# Side-chain changes in a minibinder against a Brevibacterium PKD domain-containing protein

The target is a PKD domain-containing protein from Brevibacterium, or possibly one domain of it.

Target sequence: MTWEDVGETSIPPSDIFVMPEGWGVVNKPVAVWAGNNSSRTETMELAGYTVEIRVTPAEYKWNFGDGHTTTTTSAGRKPRYAHDADISHSYTESGEYTINLTTSYVGQFRVDGGAWEDIPGTAEIASTPVPVEVYRYVRYLVDEDCTKNPDGPDCP

Starting binder sequence: QTKYYAFEFLGISLEKFRQFLKNNGFDSDEFEDLTDDTKVLLIERDKDGNKVGPPEEFTAKDLR

Structure prediction before any mutation:
């Protein structure tokens, strides 16, 4: 049995969660975690046989849209604050990015209640991408005169 | 002589930036030695770098 026989479209994609939702700030962490990715068993009929298939997420391949990727074995979790996240990414430039996730599943099957057999390889299931708009700020000291005359020398 | 901390932010609204400061920014390394009465100037710019309005003055307490 192959992953083509399973039909990878029968495995629902993981959800991508992001904090802050939909945005971030340059050089500050954006937290990510995955949902809808628990182990599951499904039953199908194939050529008159009853086939049970069980799949388990094994790897999470994150692409942050800025050329950076990371692979985790954990889905992560929703943190209280983004800087406390299990999985995070900090963008170095402002812009519009798209976060992509591919979840790799391992699986086994059995026919008519027989012995479980491994499905060779993995199923690679892509999630719906999530956009993140990244903003920047700078912090500096200014003279009080800049609040009164913003066009003065040494004023931004 | 008198100095303000200024935060200049591009393409993000004042409301979202204040939310960022409250939740994530004010306790970072960038805000060392801020007391409640520290004066802070917020400068909103659009994505092209143009000022959206006049700078707005707050205290650190106002932003927490």
């Amino acid at each position: 049995m192959t992953w083509e026989d399973v039909g990878e479209t029968s495995i629902p994609p993981s959800d991508i969660f992001v904090m802050p939702e939909g945005w971030g700030v340059v050089n500050k962490p954006v937290a990510v975690w995955a949902g809808n990715n628990s182990s599951r068993t499904e039953t199908m009929e194939l050529a008159g046989y009853t086939v049970e298939i069980r799949v388990t997420p094994a790897e999470y391949k994150w692409n942050f849209g800025d050329g950076h990727t990371t692979t985790t074995t954990s889905a992560g979790r929703k943190p209280r604050y983004a800087h406390d996240a299990d999985i995070s990414h900090s963008y170095t430039e402002s812009g519009e990015y798209t976060i992509n996730l591919t979840t790799s599943y391992v699986g086994q099957f059995r026919v008519d209640g027989g012995a479980w057999e491994d499905i060779p390889g993995t199923a690679e299931i892509a999630s719906t991408p999530v956009p993140v708009e990244v903003y920047r700020y700078v912090r500096y000291l200014v003279d009080e005169d800049c609040t009164k005359n913003p066009d003065g020398p040494d004023c931004p | 002589q008198t100095k303000y901390y200024a935060f200049e932010f591009l393409g993000i609204s004042l409301e979202k930036f204040r939310q960022f400061l409250k939740n994530n920014g004010f306790d970072s390394d960038e805000f060392e030695d801020l007391t409640d009465d520290t004066k802070v100037l917020l400068i909103e710019r659009d994505k092209d770098g143009n000022k959206v309005g006049p700078p707005e003055e707050f205290t650190a307490k106002d932003l927490r």

All structures and binding changes described here are computational predictions, not measurements.

## 1. Y5P and F20W

If Y5P and F20W are introduced together, predicted binding stays about the same, and the starting design remains the running best. In the binder's first strand, Pro5 keeps the contact of Tyr5 with target Leu141 but loses target Arg139. In the first helix, Trp20 rests against target Trp23, Val25, Lys28 and Tyr137, as Phe20 does. This largely hydrophobic patch appears to accommodate either aromatic ring.

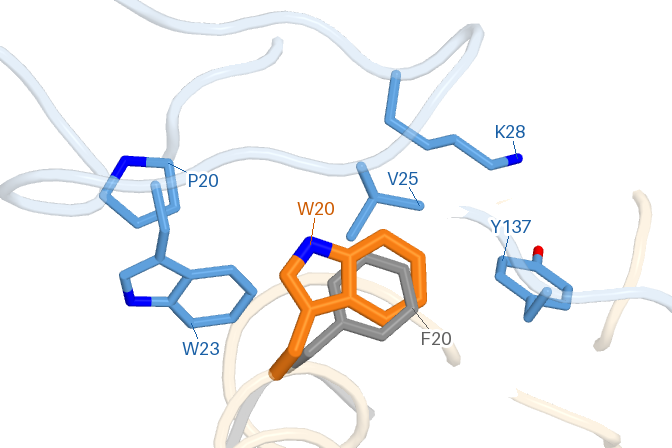
The F20W change beside target Trp23, Val25, Lys28 and Tyr137, with the old side chain in gray, the new one in orange and target residues in blue. The close-ups each come from a single predicted structure, whose polar contacts are dashed; some don't hold up in repeat predictions, and the text doesn't count them.

## 2. A6Q

The effect of A6Q is to lower predicted affinity. Binder residue 6, in the first strand, keeps its backbone hydrogen bond to target Tyr140, and glutamine adds a further hydrogen bond there. However, the contact of Ala6 with target Val142 disappears, as does the backbone bond between binder Thr2 and target Glu144. A polar amide may be a poor match for these mostly nonpolar surroundings.

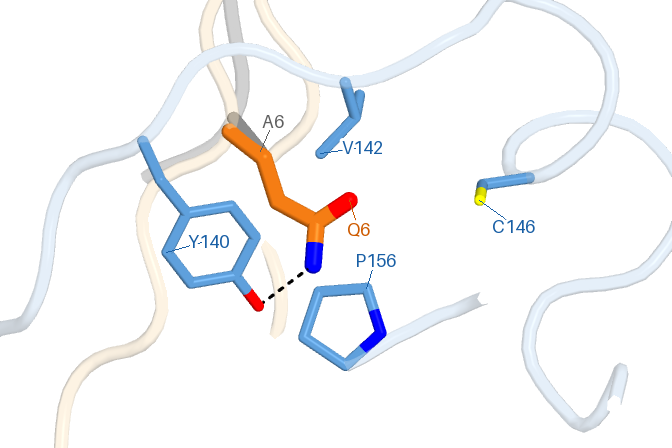
The A6Q change with target Tyr140, Val142, Cys146 and Pro156.

## 3. D27Q

The next change, D27Q, makes little difference to predicted binding. Asp27 lies in a binder loop with no consistent target contact, and Gln27 only brushes target His83. Removing a charge this peripheral seems to matter little.

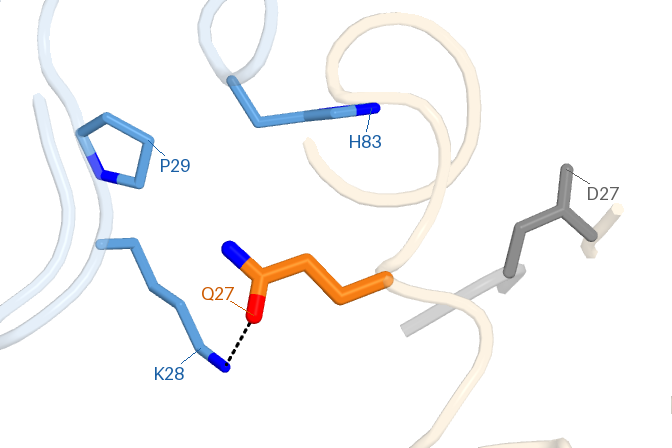
The D27Q change with target Lys28, Pro29 and His83.

## 4. I12V

The modelled grip of the I12V variant on the target loosens. From a binder loop, Ile12 touches target Trp23 and Tyr135, whereas the shorter valine reaches only Tyr135. Binder Lys16 gains contact with that tyrosine, but the backbone bond from binder Leu10 to target Arg136 is lost. Isoleucine's extra carbon probably helps it span the two aromatic rings.

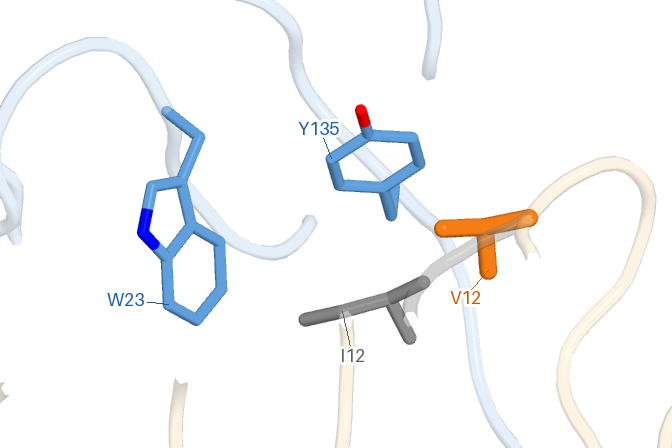
The I12V change with target Trp23 and Tyr135.

## 5. F7D

The F7D variant is predicted to be a worse binder than the running best. In the first strand, Phe7 lies against target Tyr137 and Arg139. Aspartate touches both and forms a salt bridge with the arginine, while binder Glu30 loses its hydrogen bonds to these same residues. The new charge pair apparently cannot replace a broad ring, which suits both a neighbouring tyrosine and the flat face of an arginine.

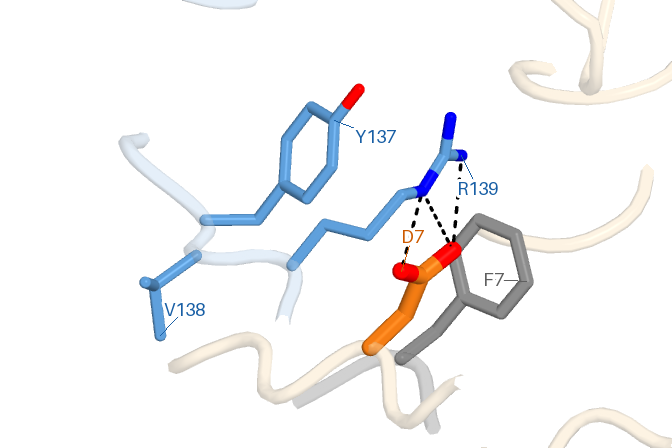
The F7D change with target Tyr137, Val138 and Arg139.

## 6. F7L and F20L

If F7L and F20L are introduced, binding is expected to weaken. Binder Leu7 still meets target Tyr137 and Arg139, but Leu20 retains only target Trp23, giving up Val25, Lys28 and Tyr137. Since tryptophan preserves those contacts, position 20 seems to need a large ring, although the cost cannot be divided between the two leucines.

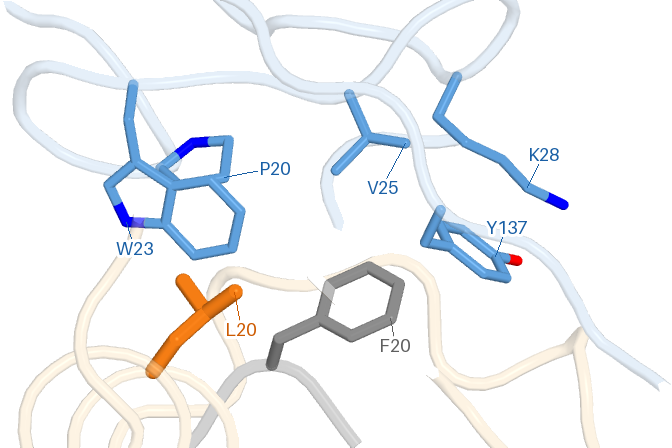
The F20L change with target Pro20, Trp23, Val25, Lys28 and Tyr137.

## 7. F7E

What F7E does is lower predicted affinity sharply. The variant cannot be placed reliably on the target, so no new contacts can be described. As with aspartate, a carboxylate seems a poor substitute for the binder's ring against target Tyr137 and Arg139, though why glutamate fares so much worse is unclear.

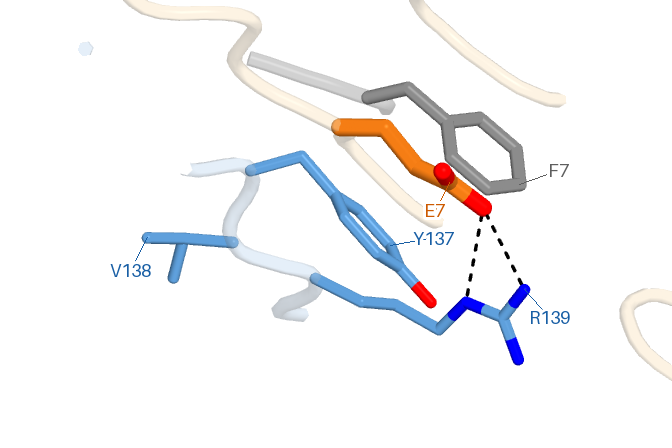
The F7E change with target Tyr137, Val138 and Arg139.

## 8. Y4A and F31D

Taken together, Y4A and F31D help predicted binding, and the variant becomes the running best. In the first strand, Ala4 keeps the backbone bond to target Val142 but gives up the tyrosine's contacts with target Glu144 and Thr147. Binder Lys39 now touches both, perhaps using the vacated space.

In a binder loop, Asp31 replaces the contact of Phe31 with target Arg139 by a salt bridge. Unlike an acid at position 7, it pairs with the arginine while leaving Phe7 in place. Either change, or both, may account for the gain.

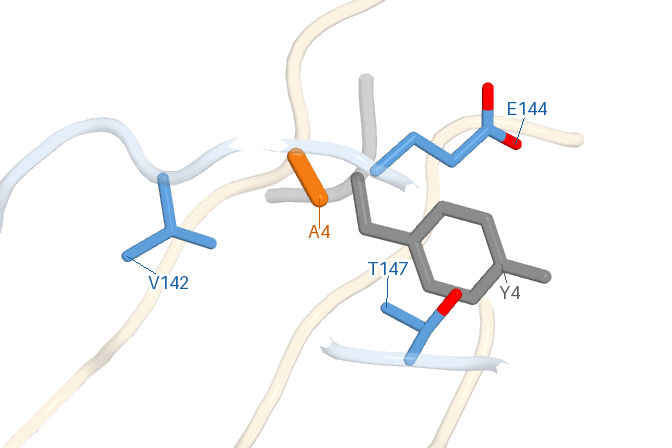
The Y4A change with target Val142, Glu144 and Thr147.

## 9. A6W

With A6W, the modelled grip on the target tightens, and this change is also carried forward. Binder Trp6 preserves the backbone bond to target Tyr140 and the alanine's contacts with Tyr140 and Val142. Its indole also reaches Cys146, Pro150, Cys155 and Pro156 near the target's C-terminus. Binder Glu8 loses its side-chain contacts with Tyr140, but covering this nonpolar surface evidently outweighs the loss. The contrast with glutamine suggests that added size pays here when it is broad and hydrophobic.

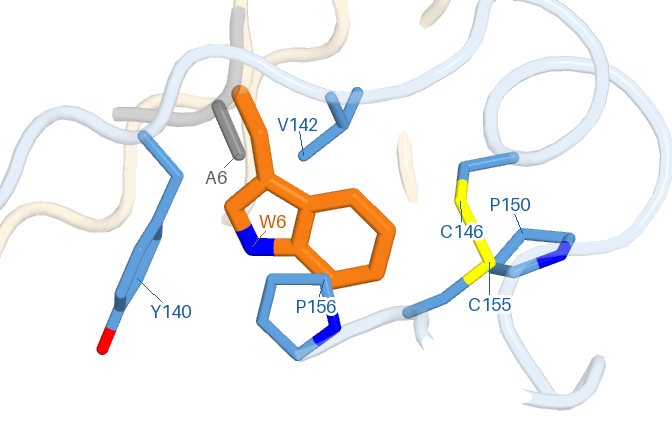
The A6W change with target Tyr140, Val142, Cys146, Pro150, Cys155 and Pro156.

## 10. F9E

The F9E variant is predicted to be a far worse binder than the running best, and it yields no trustworthy bound arrangement. Phe9, in the first strand, only grazes target Arg136 and Tyr137, so its contacts do not explain the size of the loss. The ring may instead support the binder's own fold, which a charge could disturb.

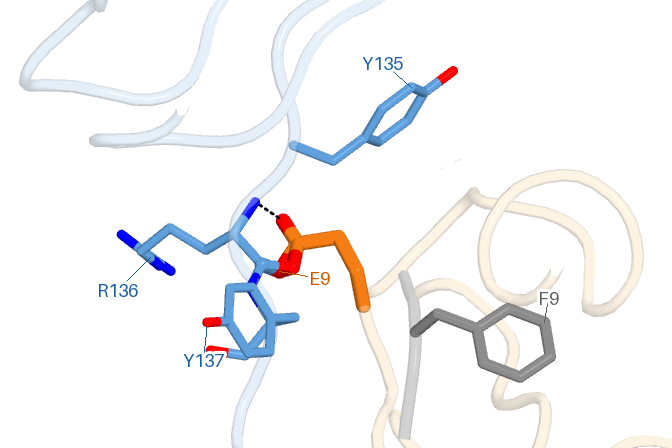
The F9E change with target Tyr135, Arg136 and Tyr137.

## 11. L10Y and N24E

If L10Y and N24E are introduced, predicted binding improves, and both join the running best. In the first strand, Tyr10 keeps the leucine's backbone bond to target Arg136 and adds side-chain contact with it, plausibly because a flat ring suits arginine.

In the first helix, Asn24 hardly reaches target His83. The longer Glu24 lies against target Ala82 and His83, hydrogen bonding to the backbone of both and to the histidine side chain. A carboxylate is well suited to accepting such bonds from a loop. The separate contributions of the two changes are unknown.

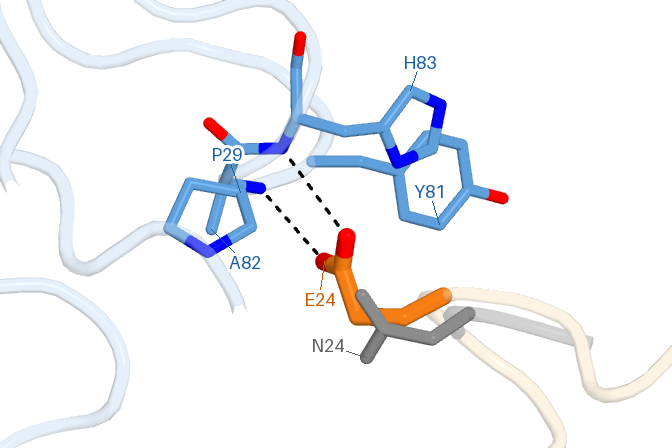
The N24E change with target Pro29, Tyr81, Ala82 and His83.

## 12. K16M

The K16M change leaves predicted affinity essentially where it is and is not retained. Lysine and methionine both rest against target Trp23 from the binder's first helix. The contact probably relies on the nonpolar length they share more than on charge.

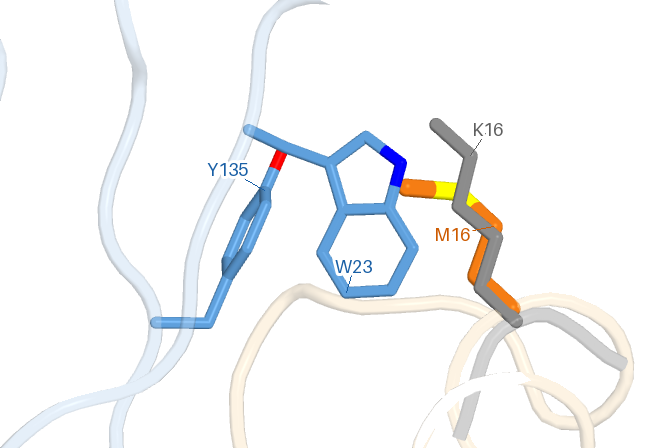
The K16M change with target Trp23 and Tyr135.

## 13. A4H and Y10H

In combination, A4H and Y10H hurt predicted binding severely. Binder His4 gains contact and a hydrogen bond with target Thr147, but binder Leu41 loses that threonine, Lys39 loses target Glu144, and Trp6 loses target Cys155. Binder His10 keeps only its backbone bond to target Arg136. Crowding at position 4 and lost side-chain contact at position 10 could both contribute.

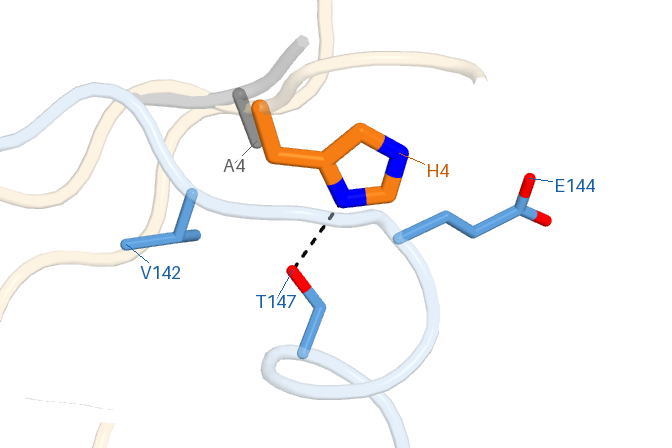
The A4H change with target Val142, Glu144 and Thr147.

## 14. K47N

The modelled grip of the K47N variant neither tightens nor loosens appreciably, so the running best stands. Lys47, in a binder loop, forms a salt bridge with target Glu133, while asparagine makes no lasting contact. The bridge seems dispensable, as charge pairs exposed to water often are.

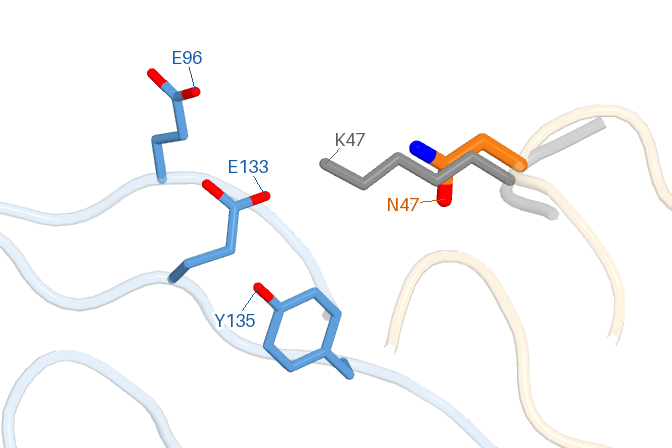
The K47N change with target Glu96, Glu133 and Tyr135.

## 15. Y10M and K16N

The variant with Y10M and K16N is predicted to bind less well than the running best. Binder Met10 only skims target Tyr135 and Arg136, losing the tyrosine's backbone bond and close contact with the arginine. Binder Asn16 still touches target Trp23. The contacts point toward position 10, but the shorter, polar asparagine may share responsibility.

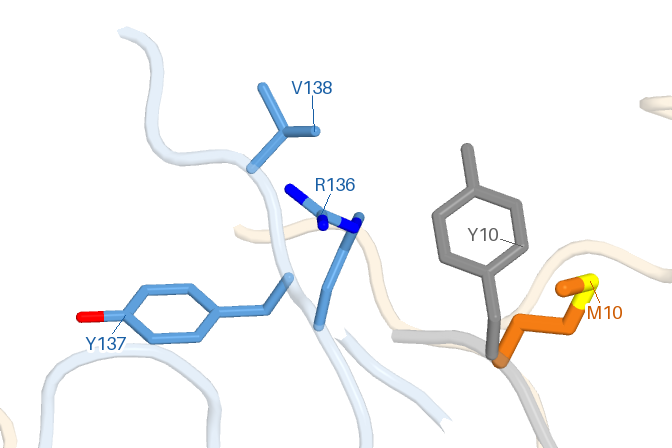
The Y10M change with target Arg136, Tyr137 and Val138.

## 16. A4Y and Y10I

If A4Y and Y10I are introduced, binding is expected to weaken greatly. The restored binder Tyr4 reaches target Thr147 again, while binder Thr2 and Lys39 both lose target Glu144. Binder Ile10 keeps both the backbone bond and side-chain contact with target Arg136. As with histidine, a ring at position 4 appears to displace its neighbours, although both trials also remove Tyr10 and neither isolates the cause.

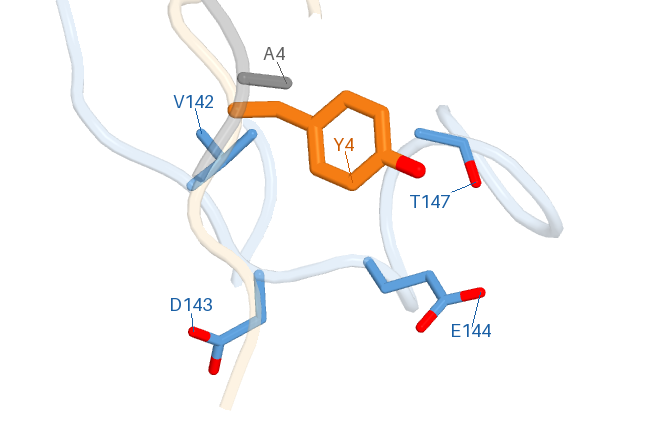
The A4Y change with target Val142, Asp143, Glu144 and Thr147.

## 17. L41M and E57M

The joint effect of L41M and E57M on predicted affinity is negligible, and neither is retained. In the binder's second strand, Met41 keeps the leucine's contact with target Thr147 but loses target Pro150. In the third strand, Met57 touches Thr147 as the glutamate does. This edge of the interface seems tolerant of flexible, nonpolar replacements.

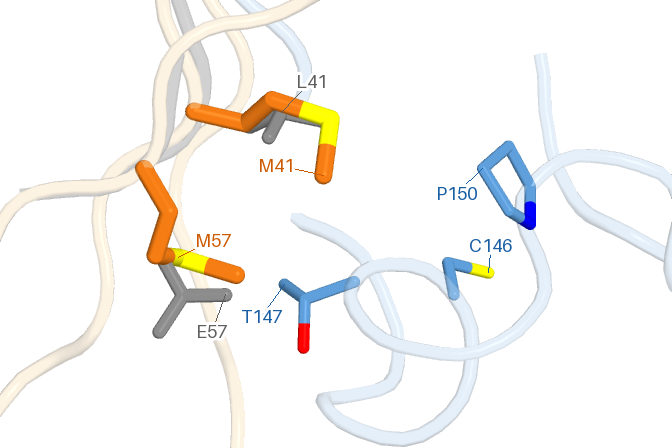
The L41M and E57M changes with target Cys146, Thr147 and Pro150.

## 18. F17M and D31E

The pairing of F17M with D31E hurts predicted binding. In the first helix, Met17 loses the phenylalanine's contact with target Tyr137 and only brushes target Val25. Binder Phe20 also loses Tyr137. Binder Glu31, despite keeping the negative charge, makes no salt bridge with target Arg139. Both the disturbed aromatic cluster and the altered reach of the acid are plausible causes.

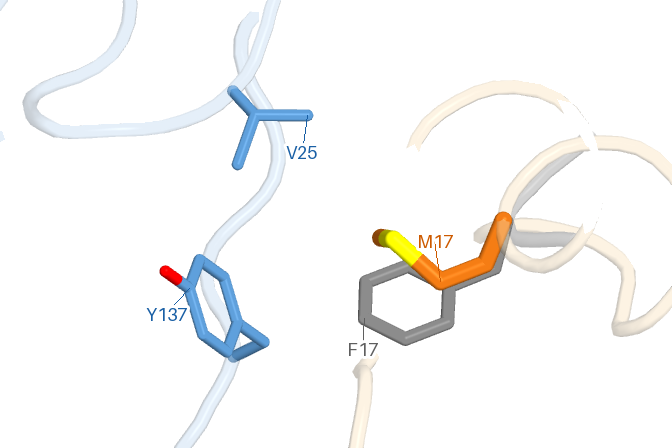
The F17M change with target Val25 and Tyr137.

## What the target favors

The best design overall comes from trial 11 and carries Y4A, A6W, L10Y, N24E and F31D. It is predicted to bind far better than the starting design, and its interface is modelled with confidence.

Final binder sequence: QTKAYWFEFYGISLEKFRQFLKNEGFDSDEDEDLTDDTKVLLIERDKDGNKVGPPEEFTAKDLR

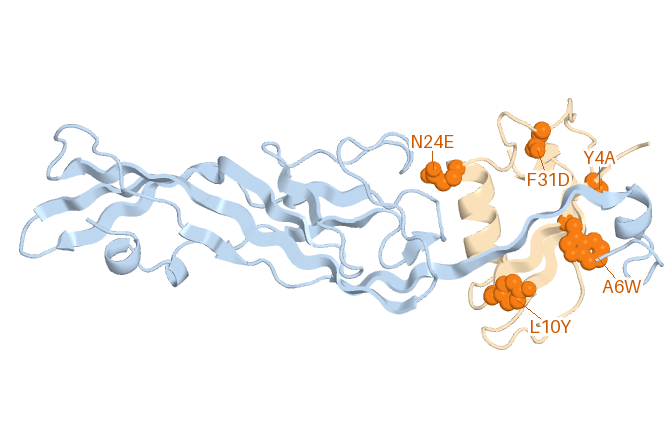
The whole final complex, with the target in pale blue, the binder in pale orange and the side chains that differ from the start as orange spheres.

The predictions favor a binder that pairs its backbone with the target's, through bonds from binder residues 2, 4, 6, 8 and 10 to target Glu144, Val142, Tyr140, Val138 and Arg136. Along this strand, the clearest gain comes from tryptophan at position 6, covering the nonpolar surface around target Val142 and Pro150. Phenylalanine is favored at position 7 against target Tyr137 and Arg139, and also at position 9. Alanine at position 4 and tyrosine at position 10 are favored on the evidence of paired changes only.

Beside the strand, the target's Trp23, Val25, Tyr135 and Tyr137 appear to want substantial hydrophobic partners: isoleucine at binder position 12 and aromatic rings at 17 and 20. Acids suit binder position 24, where glutamate reaches the target's His83 loop, and position 31, where aspartate meets target Arg139, though neither is tested alone.

The predictions argue against acids at binder positions 7 and 9, glutamine at 6, shorter side chains at 12 and probably 20, and probably rings at 4. Positions 16, 27, 41, 47 and 57 appear more forgiving. An added hydrogen bond or salt bridge brings no predicted gain in the trials where it comes at the expense of nonpolar contact along the paired strand without a compensating contact nearby.